Scientist: The target is a ThiS family protein from Actinomycetes: MRENDGDTVGVQVRFFAAAAEAAGTDVATVQVARDLSVAETAAQAGGCGSDLNRVLSISSYLVGGLRESGQKRLADLDDLTDLTIDVLPPFAGG

The starting antibody Fv, numbered sequentially along each chain, is: VH: QVQLVQSGAEVKKPGASVKVSCKGSGYTFTDYWMHWVRQAPGQRLEWIGEIYPDVGATKYNQKFKGRVTLTVDISASTAYMELSSLRSEDTAVYYCARFRYFRPGTGTLDIWGQGTLVTVSS VL: DVVMTQSPLSLPVTPGEPASISCRSSQSLLTSNGYSTLNWYLQKPGQSPQLLIYGVSNRFSGVPDRFSGSGSGTDFTLKISRVEAEDVGVYYCMQSSPTSYTFGQGTKVEIK

This is the structural model for those sequences.
């Protein structure tokens, strides 16, 4: 990973359903480089397991409550303060 | 004007189920999390859970997990909360409330339904 | 679970006088980079709750500037600089976090 010191973003990630099971948690907070995508940020927050990566590849994402592509780079978002990502995999049940 | 209109009061026996509806109008129903909160007589408000109507994603207060199910009917702009295996301590006013982000990372419940009294008595 | 404790539980006030309501959390709300926060609601008699303050200190649209919120960590305060008759009701603090939302017991404000 290539990074600039001081060029990191604090991100809260909430995991739902299969994503929470694969991550082993409902929530994680990470500091990540601004050049990561939304999906890559979620992967890092959830421990980068292969089961999680599979779920993330089919998930929808909310960033600050707004629908966003998992491929969107954090650096390309309009506002990076108090950044929150919701990972919403295809939902099978309640 | 944004409104949440809930179904009418219910009287149930212990062990039954209740399903409360909450119809949203004046806004795009699928763009906002819908939350459910209850208030037993003389007690504090208690969060039950949330649902994102667009995809049906839910999260529940662990106290209610296993007894509560949140669903939506997008075509009717209506959210539902079903609570099963009712007990007398479930007697409360049940509210739906819309969650709004005012900015990324900052949001809370901005618009509440009028409340639905559910009475559980033997 | 985060427990929210309000004080006082009953607050009789004289119109035109200031009022202050305290809310304390059992855990610091600073621990998640601002991802946990504190909100204030008013439930007027016979009505559902209405939002007053979000994110500790931000007034919701239409809320008069006599209402202000402050605090950090575990200790939070709602102040009403000059209480009016329409301000009666039960005031609740609420913490929001990624996994839960919890309310204080409420503070009943009434005209004495």

Colleague: All structures and outcomes here come from comparing computed models of the interface, not from measurement.

Scientist: What do VL T31S and VL T99N do? VL T31 has no stable target contact, while VL T99 rests against target V27.

Colleague: This mutant far outperforms the start in silico and becomes the baseline. VL N99 hydrogen-bonds to target R14, while VH V55 and A57 gain contacts with target F91 and F16, respectively. VL S31 finds no lasting partner, so the asparagine's amide is the likelier contributor, though neither mutation is isolated.

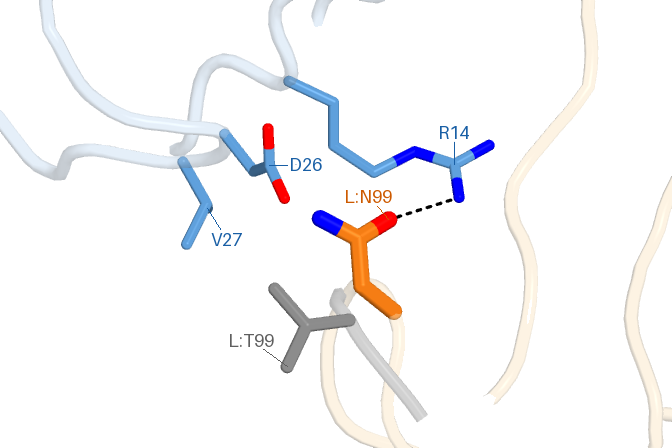
VL T99N beside target R14, D26 and V27, with the old side chain gray, the new one orange and target residues blue. Each close-up shows one of several predicted models, with close polar atoms joined by dashes; some don't hold up in repeat predictions, and the text doesn't count them.

Scientist: What about VH D54E with VL N99T? The aspartate forms a salt bridge with target R67, and the asparagine bonds to target R14.

Colleague: Predicted affinity is much lower, and the antibody cannot be placed reliably. Losing the amide may combine with a poorer fit for the longer glutamate.

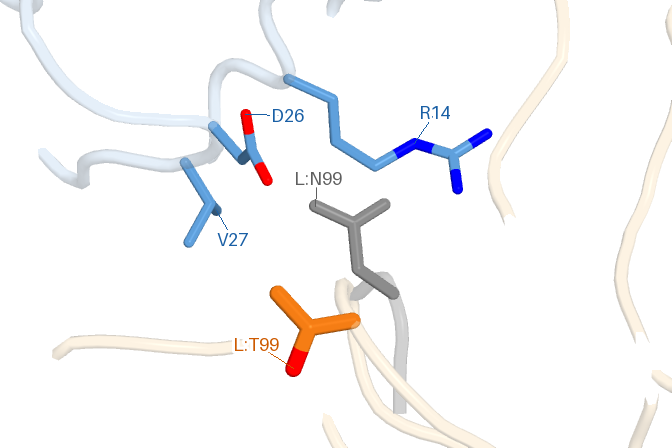
VL N99T beside target R14, D26 and V27.

Scientist: And VH Y52F with VL Y35F? The VH tyrosine lies against target L62 and L88, the VL tyrosine against target Q12.

Colleague: The pair is predicted to improve binding and joins the baseline. VH F52 keeps both leucine contacts. VL F35 reaches target G10, V11, Q12, T29, D82 and L83, although VL N33 loses contact with target G10. Shedding the hydroxyls may let one or both rings settle better against nonpolar surface.

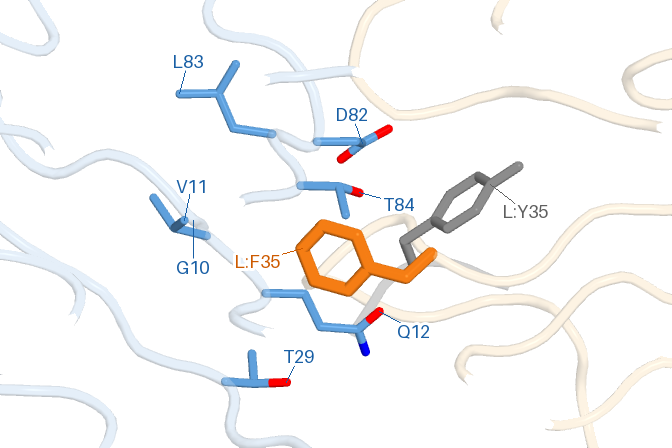
VL Y35F among target G10, V11, Q12, T29, D82 and L83.

Scientist: How do VH F52V and VH Y101H fare? The phenylalanine covers target L62 and L88, and the tyrosine lies over target G64 and G65.

Colleague: They make a far poorer predicted binder, with no dependable placement. The smaller side chains probably cover the leucines and the exposed glycine backbone less well.

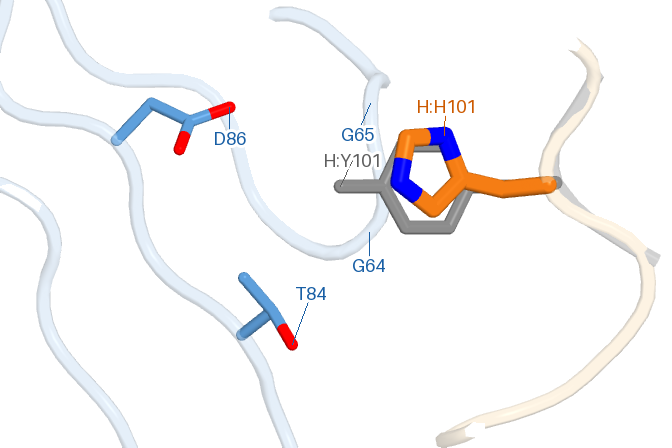
VH Y101H, overlaid on the earlier pose, near target G64, G65, T84 and D86.

Scientist: Take VH V55N with VL N33T. The valine contacts target L88, while the asparagine only grazes target T29, Q31 and D82.

Colleague: The mutant underperforms badly in silico, and its position is uncertain. A polar amide may suit the target leucine poorly, though the branched threonine could also disturb CDR-L1.

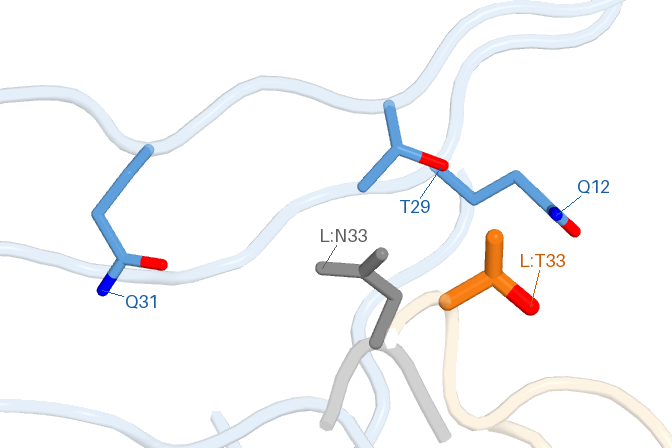
VL N33T near target Q12, T29 and Q31.

Scientist: What of VH D54W and VL N33Y, replacing a salt-bridge partner of target R67 and that same lightly engaged asparagine?

Colleague: They are predicted to impair binding severely. VH W54 leans on target R67 but cannot balance its charge, and VL Y33 merely brushes target T29 and Q31. The added bulk apparently fails to repay the lost salt bridge.

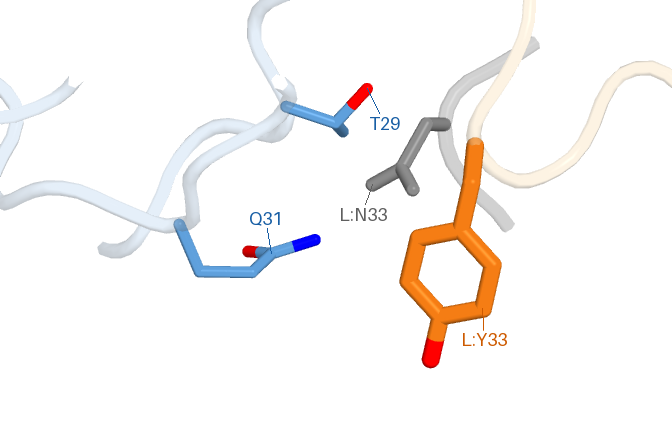
VL N33Y near target T29 and Q31.

Scientist: Consider VH R103L with VL F35Y. The arginine pairs with target D79 and touches target T81; the phenylalanine fills the patch around target Q12 and L83.

Colleague: Predicted affinity is far lower. VH L103 has no consistent contact, VL Y35 touches only target T81, and VH W33 leaves target L88. A new hydrogen bond from VL S31 to target D82 seems too little to offset the lost charge pair and packing.

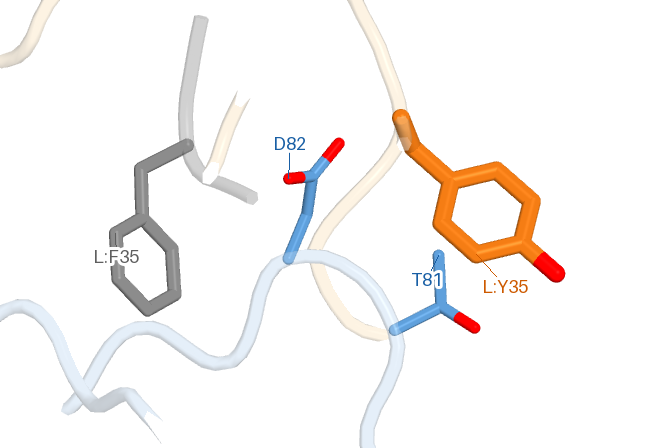
VL F35Y near target T81 and D82, with the old binder overlaid on the new pose.

Scientist: And VH G56N with VH P104T? The glycine skims target F91, and the proline sits against target D79 and L83.

Colleague: That combination is predicted to be very damaging. VH N56 only grazes target A92 and G93, as VH T104 does target D79, T81 and D82. VH R103 also loses its hold on target D79 and T81, suggesting that the rigid proline helps position its neighbor.

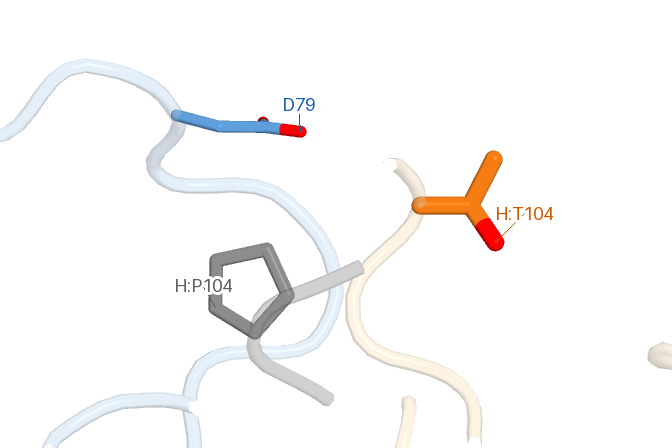
VH P104T near target D79, with the old binder overlaid on the new pose.

Scientist: What happens with VH D54Y and VH R103Q? The original residues form salt bridges with target R67 and D79, respectively.

Colleague: The mutant is a much poorer predicted binder, without a trustworthy pose. Both replacements are neutral, so losing complementary charges is a plausible cause.

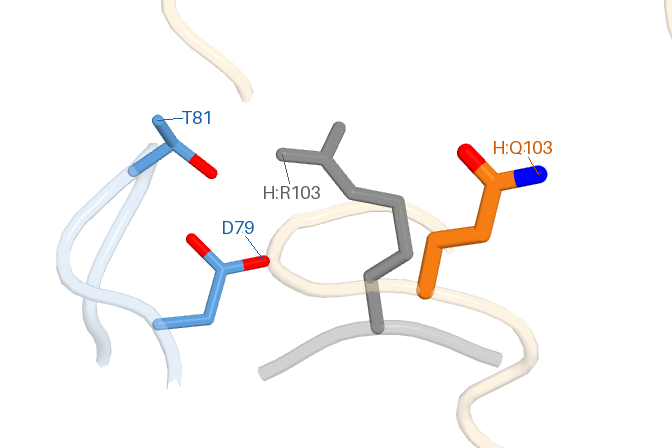
VH R103Q near target D79 and T81.

Scientist: How about VH K59F with VL P98I? The lysine bonds to the target's F15 backbone, touches its F16 and pairs with its D26. The proline nestles against target Q12, R14 and V27.

Colleague: This one greatly underperforms the baseline in silico, and no reliable arrangement emerges. Phenylalanine cannot supply lysine's polar interactions, and isoleucine may reshape CDR-L3; either could be responsible.

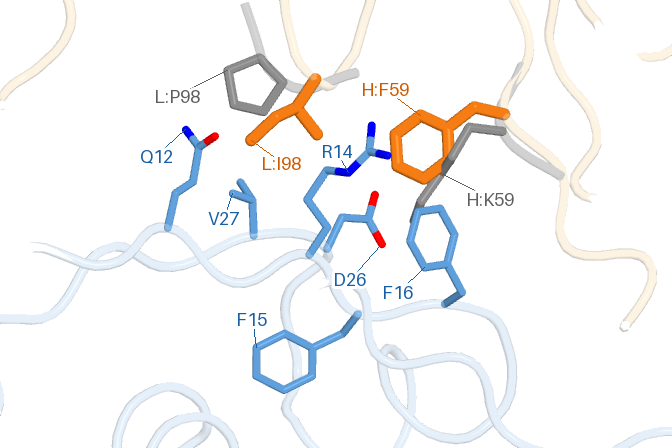
VH K59F and VL P98I among target Q12, R14, F15, F16, D26 and V27.

Scientist: And VL F35S with VL P98L, changing the ring near target Q12 and L83 and the proline against target Q12, R14 and V27?

Colleague: Predicted affinity is lower. Target D82 gains hydrogen bonds from VL S35 and S31 and a salt bridge from VH R103. But VL L98 scarcely reaches target Q12, and VL N99 trades its bond to target R14 for contact with target V27. The new polar contacts seem to compensate only partly.

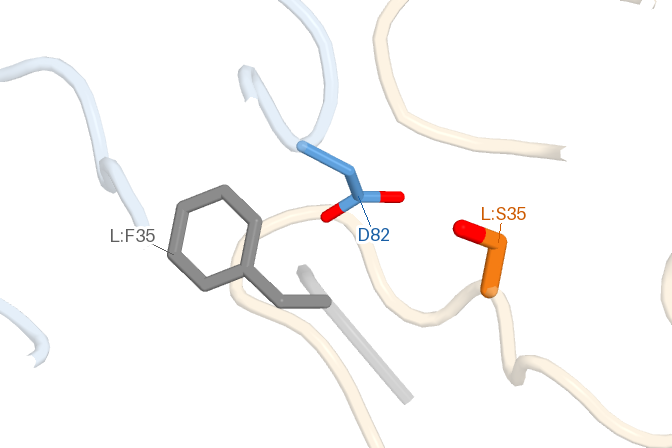
VL F35S near target D82, with the old binder overlaid on the new pose.

Scientist: What do VH D31Y and VH V55G do? The aspartate pairs with target R67, and the valine meets target L88.

Colleague: They are predicted to impair binding sharply, leaving the pose unresolved. The likely costs are a missing charge beside the target arginine and missing hydrophobic cover for the leucine.

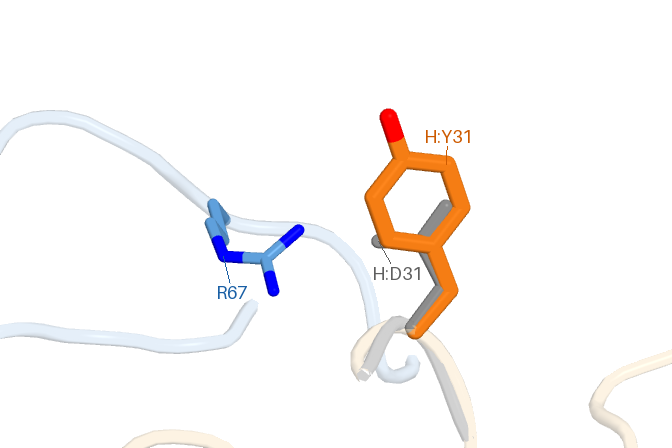
VH D31Y, overlaid on the earlier pose, near target R67.

Scientist: Take VH R103E with VL P98T. The arginine engages target D79 and T81, the proline target Q12, R14 and V27.

Colleague: The result is a far poorer predicted binder whose placement is unclear. Glutamate may be repelled by the target's acidic loop, while threonine lacks the ring that probably shapes the CDR-L3 contact.

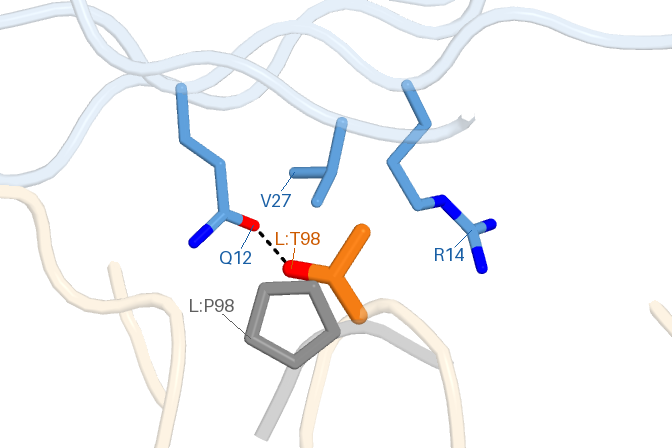
VL P98T near target Q12, R14 and V27.

Scientist: What about VL L30Q with VL S96R? Neither original residue keeps a contact with the target.

Colleague: The pair is predicted to be advantageous and enters the baseline. VL R96 forms a salt bridge with target D82, while VL Q30 stays unengaged. The pose shifts: VH Y101 hydrogen-bonds to target D79 and VH R103 pairs with target D78, while VH W33, Y101 and R103 release target L88, G65 and T81, respectively. Extra positive charge plausibly suits this acidic loop, though the glutamine could contribute indirectly.

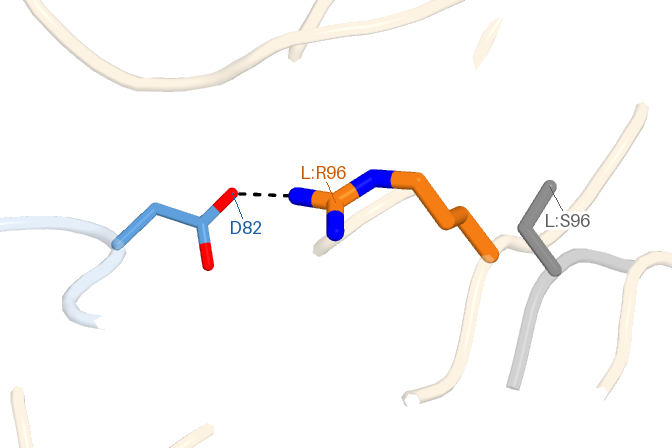
VL S96R near target D82.

Scientist: And VH T30Q with VH W33L? The threonine's backbone bonds to target R67. The tryptophan contacts target F16, L62 and D86, also hydrogen-bonding to that aspartate.

Colleague: They are predicted to be highly damaging, and the complex has no convincing pose. Leucine lacks tryptophan's broad ring and hydrogen-bond donor, which may matter more than changing a residue that bonds through its backbone.

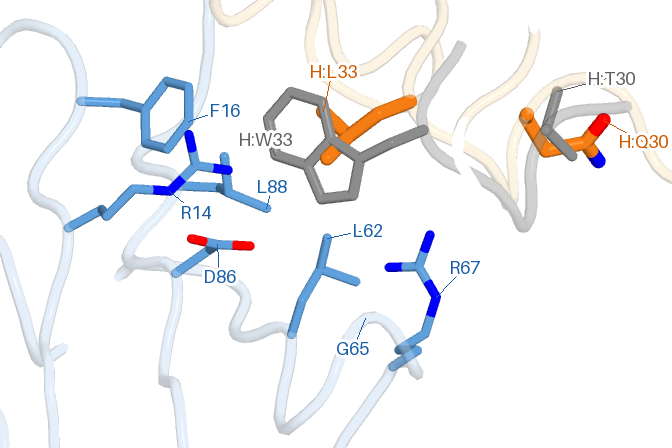
VH W33L and VH T30Q among target R14, F16, L62, R67, D86 and L88.

Scientist: How do VH F99L and VL N99G fare? The phenylalanine just reaches target G64, and the asparagine now only brushes target R14, D26 and V27.

Colleague: The mutant underperforms heavily in silico. Neither new residue holds a contact, and hydrogen bonds vanish between VH Y101 and target D79, VL N33 and target G10, and VL P98 and target R14. VL R96 also comes close to the like-charged target R14. One or both original residues may support the surrounding loops.

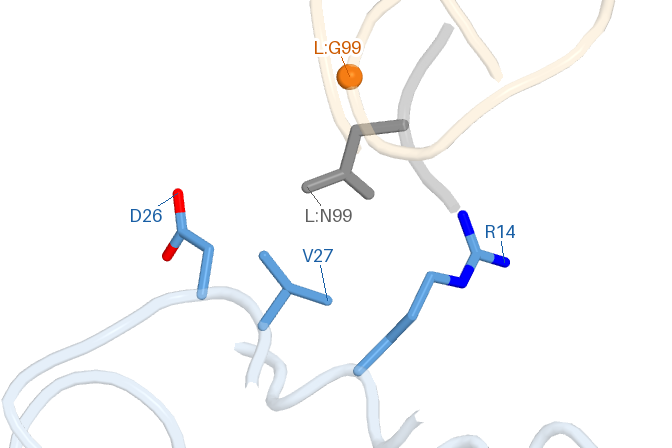
VL N99G near target R14, D26 and V27.

Scientist: Which design comes out best overall?

Colleague: The baseline carrying VH Y52F and VL L30Q, T31S, Y35F, S96R and T99N. It is a far better predicted binder than the start, with a confidently modelled interface: VH: QVQLVQSGAEVKKPGASVKVSCKGSGYTFTDYWMHWVRQAPGQRLEWIGEIFPDVGATKYNQKFKGRVTLTVDISASTAYMELSSLRSEDTAVYYCARFRYFRPGTGTLDIWGQGTLVTVSS VL: DVVMTQSPLSLPVTPGEPASISCRSSQSLQSSNGFSTLNWYLQKPGQSPQLLIYGVSNRFSGVPDRFSGSGSGTDFTLKISRVEAEDVGVYYCMQRSPNSYTFGQGTKVEIK

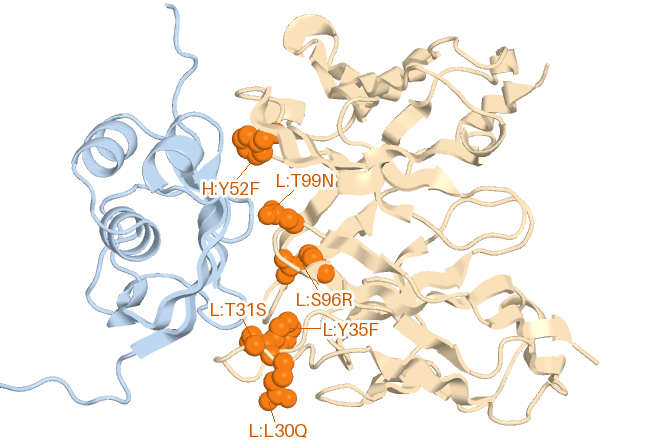
The final complex, with the target pale blue, the binder pale orange and side chains that differ from the start as orange spheres.

Scientist: So what does this target want from a binder?

Colleague: The predictions favor matched charges around a hydrophobic patch. Acidic VH D31 and D54 meet target R67, and VH E50 meets target R14. Basic VH K59, VH R103 and VL R96 face target D26, D78 and D82, respectively. Aromatic VH W33 and F52, with nonpolar VH V55, cover target F16, L62 and L88.

They also favor rings at VH Y101, by target G64 and L66, and at VL F35, now by target T81 and D82. Proline at VH 104 and VL 98 and asparagine at VL 99 appear worth keeping. Because the mutations come in pairs, each position's role is an inference, but the models argue against removing or reversing those charges, shrinking the aromatic residues, or assuming that a lightly touching residue is free to change.